# A helical minibinder on a Filarioidea FERM domain-containing protein

The surface covered by the binder had two adjoining parts: a helix bearing aromatic and aliphatic side chains, and a largely hydrophobic sheet with a polar rim. They belonged to a FERM domain-containing protein from Filarioidea, and the binder laid its 63 residues across them as two helices joined by a loop. All structures and outcomes here were computed, not measured.

Target sequence: MQQHNVNQIDARAYFLEILEKWPNFGTTFFFVHNVVDGNEQTGECLLAVNKHGIKVITVKDREEILKIALTEIISTNRYSTQQGVFLDIKVGNQYRNRNITICTEQGTEISRLLGQYIYVDSENRAFITGIEQQELRI

Starting binder: NREIIKKAERAYDAYAAEQQRLFRRSLEKNGVKSKAPEELARDILEGEKKEFLKEVEEFLRKQ

Predicted structure:
């Protein structure tokens, strides 16, 4: 276990305070073997996950092919077949949805991380809504 | 405010290094031998560093 430098501890605390305002903080990257979205299938991708949602970027062409807001994620479902390990992400709203299938060994980690962000986001929206309702009564 | 920006930069660099370390382990677990995915992740983190520091500067200006 490495000892923490006091300057690193101070910078970390200050960094966290600034990051409450930074929209892209906490991006985690996952390798995925391929992504299927309807009739479109890609090769190897980088899956970027943060508090705002998911981006899918192809390795070969470095093209962002998907951008999914956290609020568009309805559910995830992990499963295994003889062909590999998969994560289905249901995206949409109460009227329309679609599934995106991701081939990855890290489906559990991705699903847990998304669940944590969705929970935190729902708490933040409830708090902001409460403040707005209070101000309107004034 | 130059000291605050320097602290934010050091914190970002530590964060980025950890993300690259974790991603490298992810590549190893998935049997990836090419360097292209790791280079992509590095380049994304470098681009986001510039945006992060710019937003830190704007945040400080509004204080």

Each trial mutated the incumbent, the best design up to that point, and mutations were carried forward only if the variant displaced it.

## The sheet and its neighbouring loops

Trial 1 combined L40→I, E48→K and F52→L. Binder L40 lay against target L46, I57, V59 and R62, E48 grazed target W22 and T27, and F52 rested on target F15, L19 and W22. At first pass, the set seemed to hurt predicted binding. K48 reached target W22 and N24, but I40 lost target I57 and L52 lost target F15. Thinner hydrophobic packing may have outweighed the lysine's gain, though no mutation could be singled out.

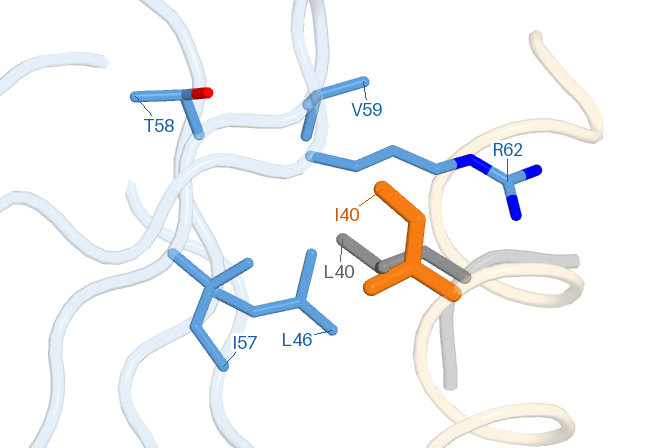
L40→I beside target L46, I57, V59 and R62, with the old side chain gray, the new one orange and target residues blue. The close-ups each come from a single predicted structure, whose polar contacts are dashed; only those that persist from model to model count as bonds in the text.

Trial 2 made I4→M, F23→L and A36→W. Binder I4 touched target Y14, F23 spanned target F29, F30, F31 and L46, and A36 brushed target V59. With these present, the binder's hold was predicted to loosen. M4 shifted to target R12 and L16, W36 met target V59 and K60, and L23 kept only target L46. Losing the ring from that aromatic cluster was one plausible cost, and bulk at position 36 another.

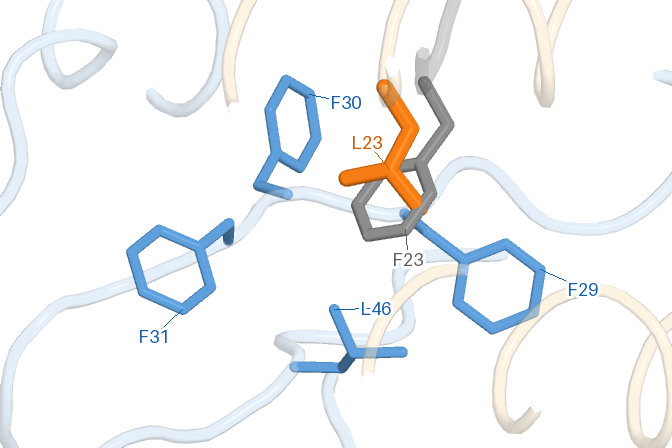
F23→L with target F29, F30, F31 and L46.

Trial 3 brought N30→D, L40→F and L45→K. Binder N30 touched target F31 and E105 and hydrogen-bonded to target H33, L40 occupied its patch on the sheet, and L45 leaned on target F29. For a binder carrying all three, computed affinity fell. D30 gave up the amide's contacts and put a negative charge near target E105, probably a repulsive pairing. F40 lost target V59, while K45 kept target F29 and bonded to the backbone of target T27.

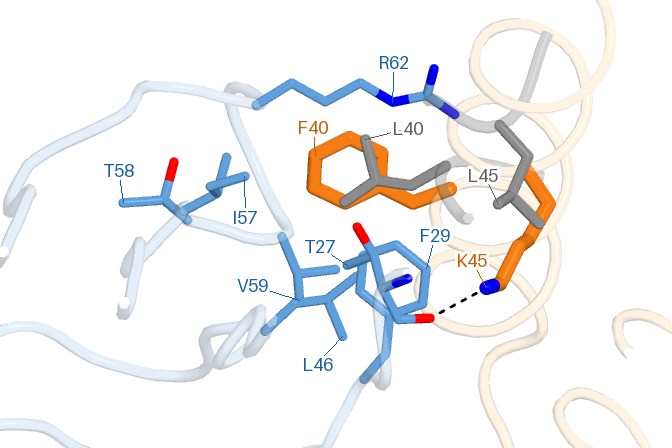
L40→F and L45→K with target T27, F29, L46, I57, V59 and R62.

Trial 4 introduced Y15→E, L27→D and E39→R. Binder Y15 lay over target G26 and bonded to the T27 backbone, L27 covered target F31, and E39 skimmed target R62. Relative to the incumbent, the set seemed to strongly disfavor the modelled complex. E15 found target F25 and the G26 backbone, D27 almost let go of target F31, and R39 remained marginal. Placing carboxylates where a ring and a leucine had packed probably carried a desolvation cost.

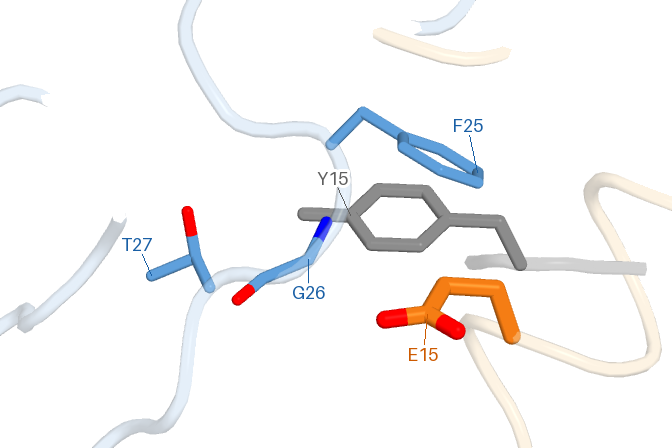
Y15→E with target F25, G26 and T27.

Trial 5 tried I4→V, F23→W and L40→H, at positions that touched target Y14, the F29–F31 stretch and the patch around V59, respectively. The combination appeared to hurt predicted binding badly. The binder could no longer be placed reliably, so there were no new contacts to interpret. A larger ring and a more polar one may together have been too much for the sheet to accommodate.

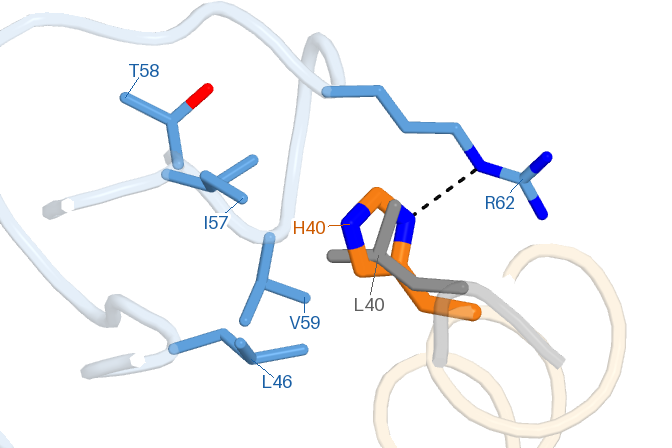
L40→H with target L46, I57, V59 and R62.

## Around target W22

Trial 6 made Y12→L alone, replacing a ring that rested on target W22. With leucine there, the modelled grip held about steady, and the incumbent stayed. L12 had no consistent partner, but binder Y15 gained a bond to the backbone of target G26, and binder F52 reached target I18. The tyrosine's contact was apparently either dispensable or offset by these adjustments.

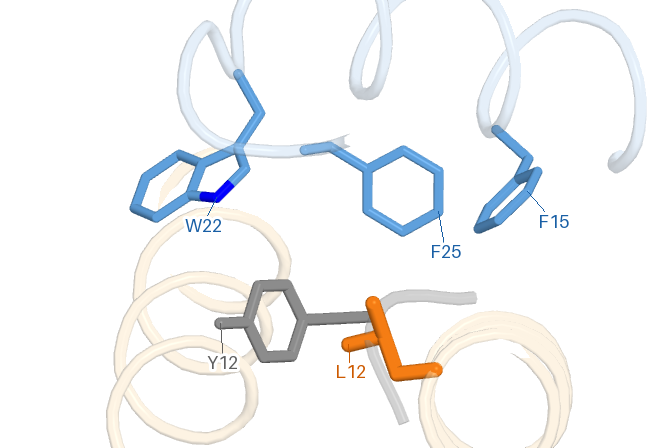
Y12→L with target F15, W22 and F25.

Trial 7 combined D43→E, F52→Y and E55→R. Binder D43 formed a salt bridge with target R62, F52 sat on target F15, L19 and W22, and E55 only just reached W22. Expected affinity was about unchanged, and nothing was kept. E43 preserved the bridge, Y52 lost target F15, and R55 lay against target W22. A small loss and a small gain may have cancelled.

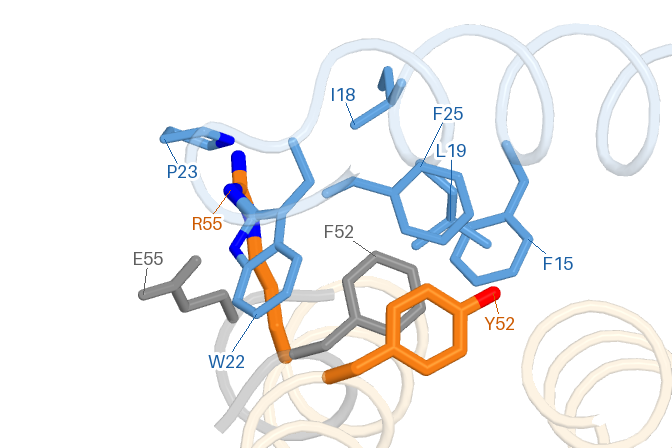
F52→Y and E55→R with target F15, I18, L19 and W22.

## The binder's turn and the sheet beneath it

Trial 8 was P37→A, near the start of the binder's second helix, where proline touched target F31 and V59. Compared with the incumbent, alanine was predicted to disfavor complex formation severely. No trustworthy binding arrangement emerged. Proline offers a nonpolar ring and restricts the backbone, so I suspect it both covered the sheet and set the geometry of the turn.

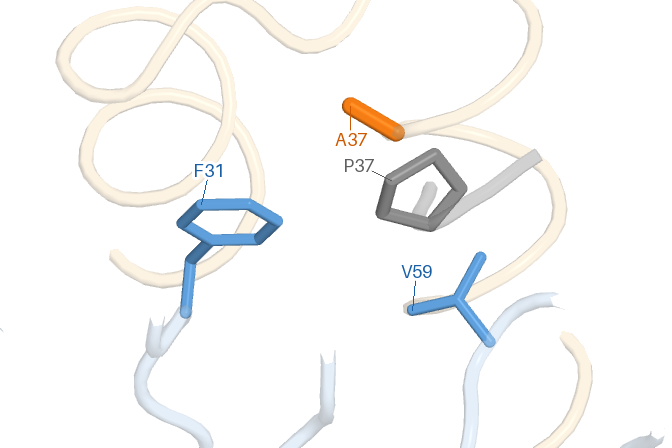
P37→A with target F31 and V59, the variant laid onto the earlier design's pose.

Trial 9 made V32→M in the binder's loop, where valine touched target F31. On a first look, this seemed to hurt computed binding. M32 still met that ring, but binder N30 lost its contact with target E105. The longer, more flexible side chain may have unsettled a closely fitted turn without finding any new partner.

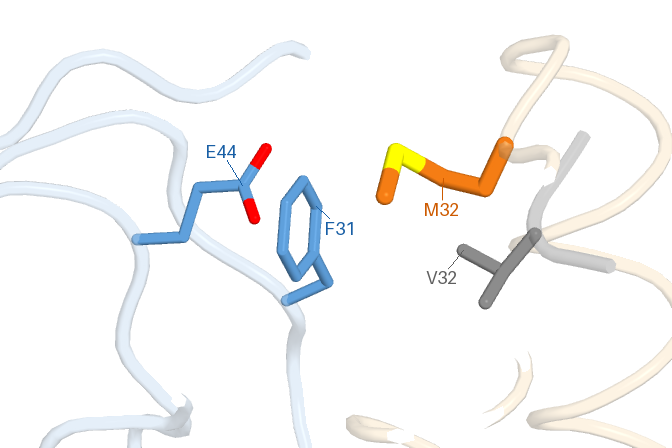
V32→M with target F31 and E44.

Trial 10 joined Q19→H, L40→Y and F52→I. Binder Q19 grazed target T27 and T28, while L40 and F52 held their original sites on the target's sheet and helix. With the three in place, the predicted hold loosened. H19 engaged target T27 and F29, Y40 lost target V59, and I52 exchanged target L19 for I18. H19 also bonded to the target's T27 backbone as binder Y15 moved its bond to target N24, so the new contacts may largely have displaced old ones.

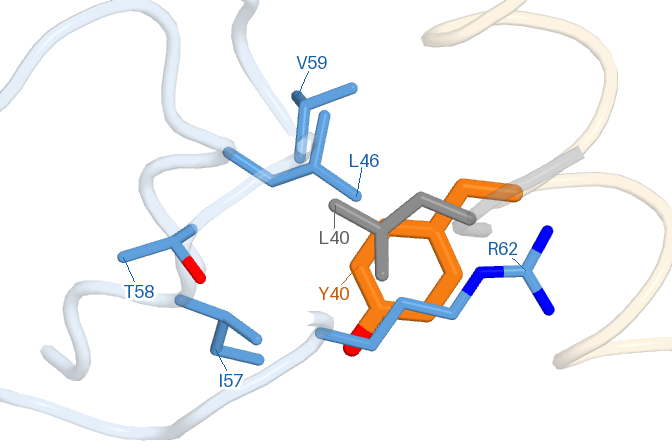
L40→Y with target L46, I57, V59 and R62.

## Along the target helix

Trial 11 made K7→M, where the binder's lysine lay against target A11. With methionine there, expected affinity fell. M7 moved to target R12, binder I4 picked up target A11, and distant binder N30 lost target E105. This could reflect a small shift of the whole helix, but the contacts did not clearly explain the result.

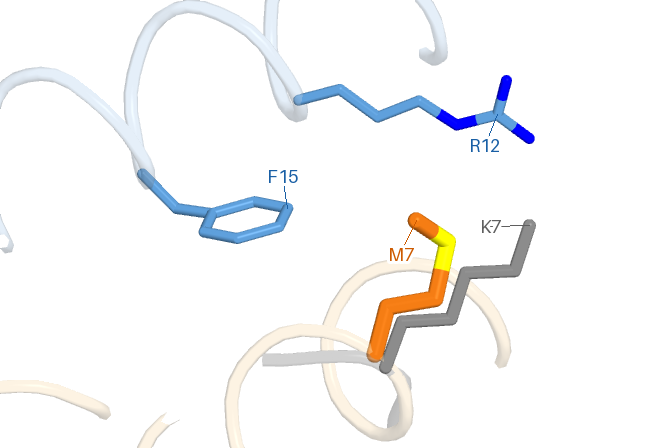
K7→M with target R12 and F15, the old binder laid onto the new pose.

Trial 12 made E55→F, replacing a glutamate at the fringe of target W22. Relative to the incumbent, it seemed to favor the modelled complex, and the variant became the new incumbent. F55 settled against target I18, K21, W22 and P23. The ring probably covered nonpolar surface, including the lysine's aliphatic stem, that neither glutamate nor the earlier arginine had used as fully.

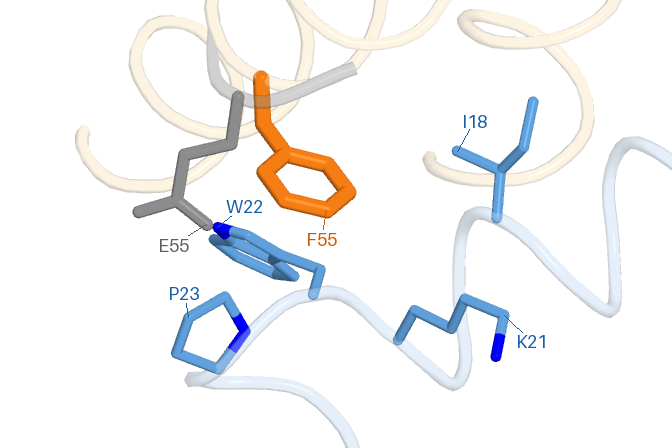
E55→F with target I18, K21, W22 and P23.

## The rim and face of the sheet

Trial 13 added N30→S to the design carrying F55, in which N30 only brushed target E105 and Q106. The mutation looked neutral for predicted binding and was not retained. S30 touched target F31 and hydrogen-bonded to target E105, while contacts elsewhere slipped, including that of binder F55 with target P23. A small, uncharged polar residue seemed adequate at this rim.

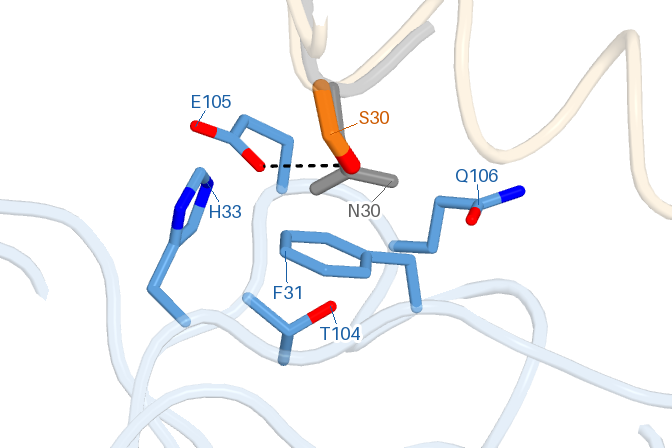
N30→S with target F31, H33, E105 and Q106.

Trial 14 made A36→V, where alanine scarcely reached target V59. With valine present, the computed hold loosened. V36 made fuller contact with target V59, but binder K7, Y12 and Y15 lost interactions with target F15, W22 and the G26 backbone, respectively. Extra bulk here may have nudged the first helix out of place, and the earlier tryptophan had also been part of a losing set.

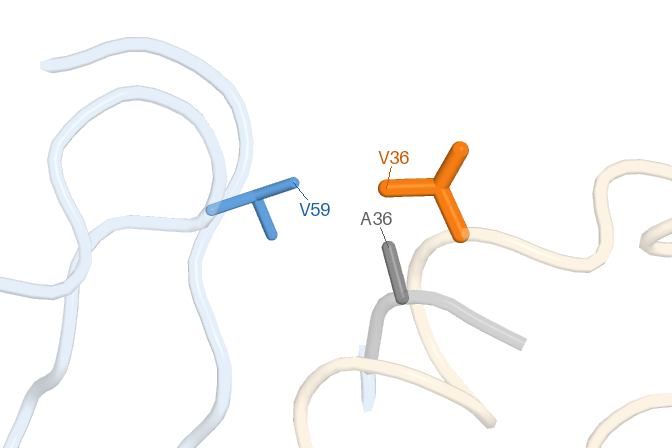
A36→V with target V59.

Trial 15 made A41→H, at an alanine resting on target F29. With histidine on the binder, predicted affinity rose, and H41 joined F55 in the incumbent. H41 still lay on target F29, and binder E48 gained target N24, although some contacts disappeared, including binder L45 on target F29. Ring-to-ring packing may have served better than a methyl group, but the contacts alone did not account for the gain.

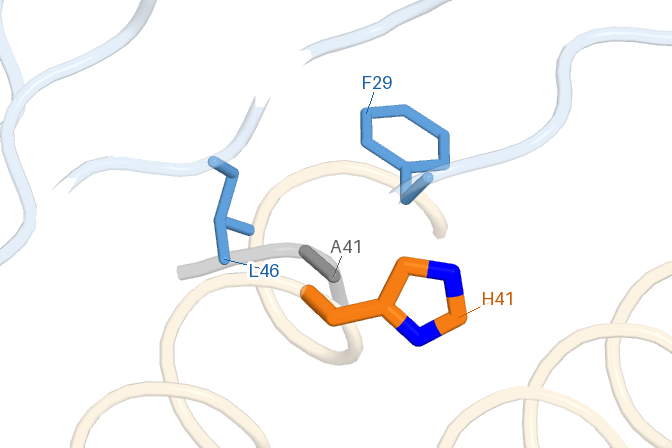
A41→H with target F29 and L46.

## Across the helix and sheet

Trial 16 combined Q19→S, E39→D and E48→M. Binder Q19 and E39 lightly touched target T27 and R62, respectively, while E48 lay against target W22 and N24 and hydrogen-bonded to the latter. Against the incumbent, the set was predicted to favor complex formation, and all three were carried forward. S19 and D39 stayed peripheral, whereas M48 bridged target W22 and F29. A flexible nonpolar chain between two aromatics was the likeliest explanation, though it was never tested alone.

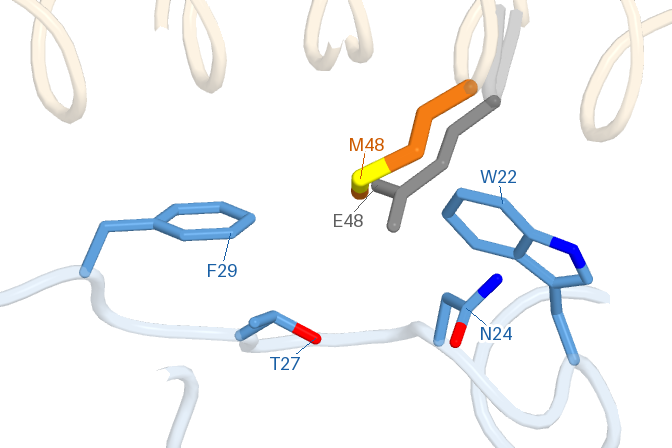
E48→M with target W22, N24, T27 and F29.

Trial 17 tried S19→K, V32→I and F52→M. Binder S19 skimmed target F29, V32 touched target F31, and F52 now rested on target L19 and W22. The set seemed to hurt modelled binding. K19 remained marginal and I32 and M52 kept the same partners, but binder Y15 and S26 lost their bonds to the backbone of target T27 and F31. Those losses may have mattered, and a larger residue at 32 was again a suspect.

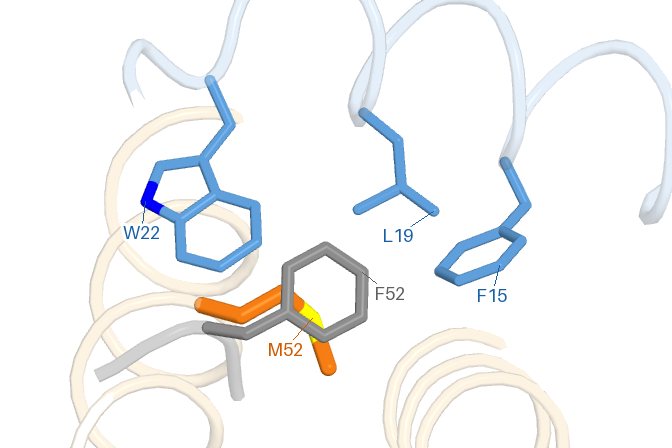
F52→M with target F15, L19 and W22.

Trial 18 made L40→A, trimming a leucine that by then touched target L46, V59 and R62. With alanine present, the predicted grip held about level, and the incumbent kept its leucine. A40 lost target L46 but retained the other partners. Leucine's full bulk was apparently unnecessary in this background, so earlier losses involving this position may have reflected poorly fitting replacements or their companion mutations.

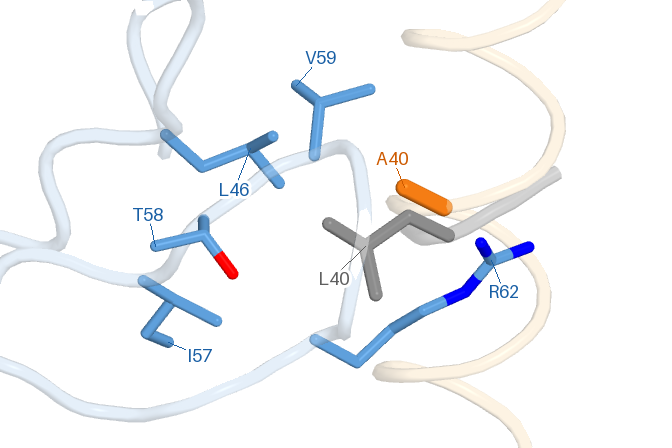
L40→A with target L46, I57, V59 and R62.

Trial 19 combined F23→I, L27→V and F52→V. Binder F23 spanned target F29, F30, F31 and L46, L27 covered target F31, and F52 met target L19 and W22. With all three on the binder, computed affinity held roughly steady, and the incumbent remained. I23 kept target F29 and F30, V27 kept target F31, and V52 kept target W22. New contacts from binder E51 to target W22 and N24 may have compensated for the smaller side chains.

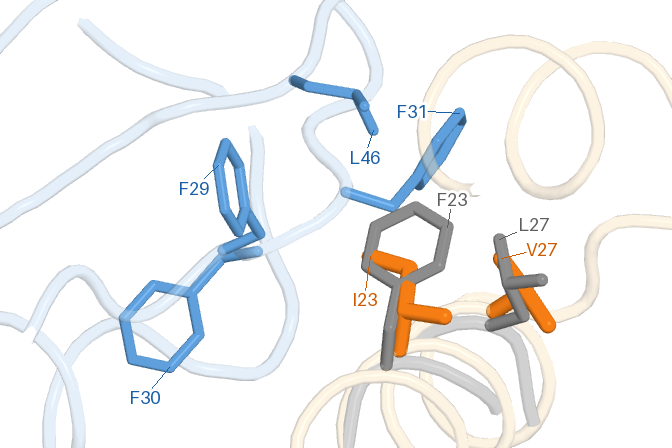
F23→I and L27→V with target F29, F30, F31 and L46.

## The whole interface

The best design came from trial 16 and carried Q19→S, E39→D, A41→H, E48→M and E55→F. It was predicted to bind far better than the start, with a confidently modelled interface.

Final binder: NREIIKKAERAYDAYAAESQRLFRRSLEKNGVKSKAPEDLHRDILEGMKKEFLKFVEEFLRKQ

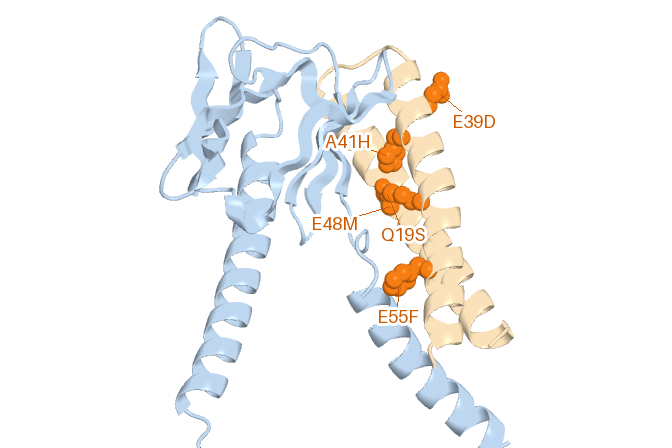
The final complex, with the target pale blue, the binder pale orange and side chains that differ from the start as orange spheres.

The predictions favored continuous nonpolar cover from the target's helix to its sheet. On the helix, that meant phenylalanine at binder position 55 against target I18, K21 and W22, flanked by binder F52, V56 and F59. On the sheet, it meant histidine at 41 over target F29, with hydrophobic residues at 23, 27 and 44. Methionine at 48 linked the two regions, although its benefit was seen only in combination.

At the turn over target F31 and V59, the predictions favored proline at binder position 37, valine at 32 and alanine at 36. Around the edges, the preferred designs kept lysine at 7, tyrosine at 15, an uncharged polar residue at 30 and an acid at 43 facing target R62. Positions 12, 23, 27, 40 and 52 each accepted a smaller nonpolar residue in at least one setting, without predicted gain.

The clearest things to avoid were removing the proline, enlarging position 32 or 36, and putting methionine at 7. On the weaker evidence of combined mutations, the predictions also disfavored rings at binder position 40 and acids at 15, 27 or 30.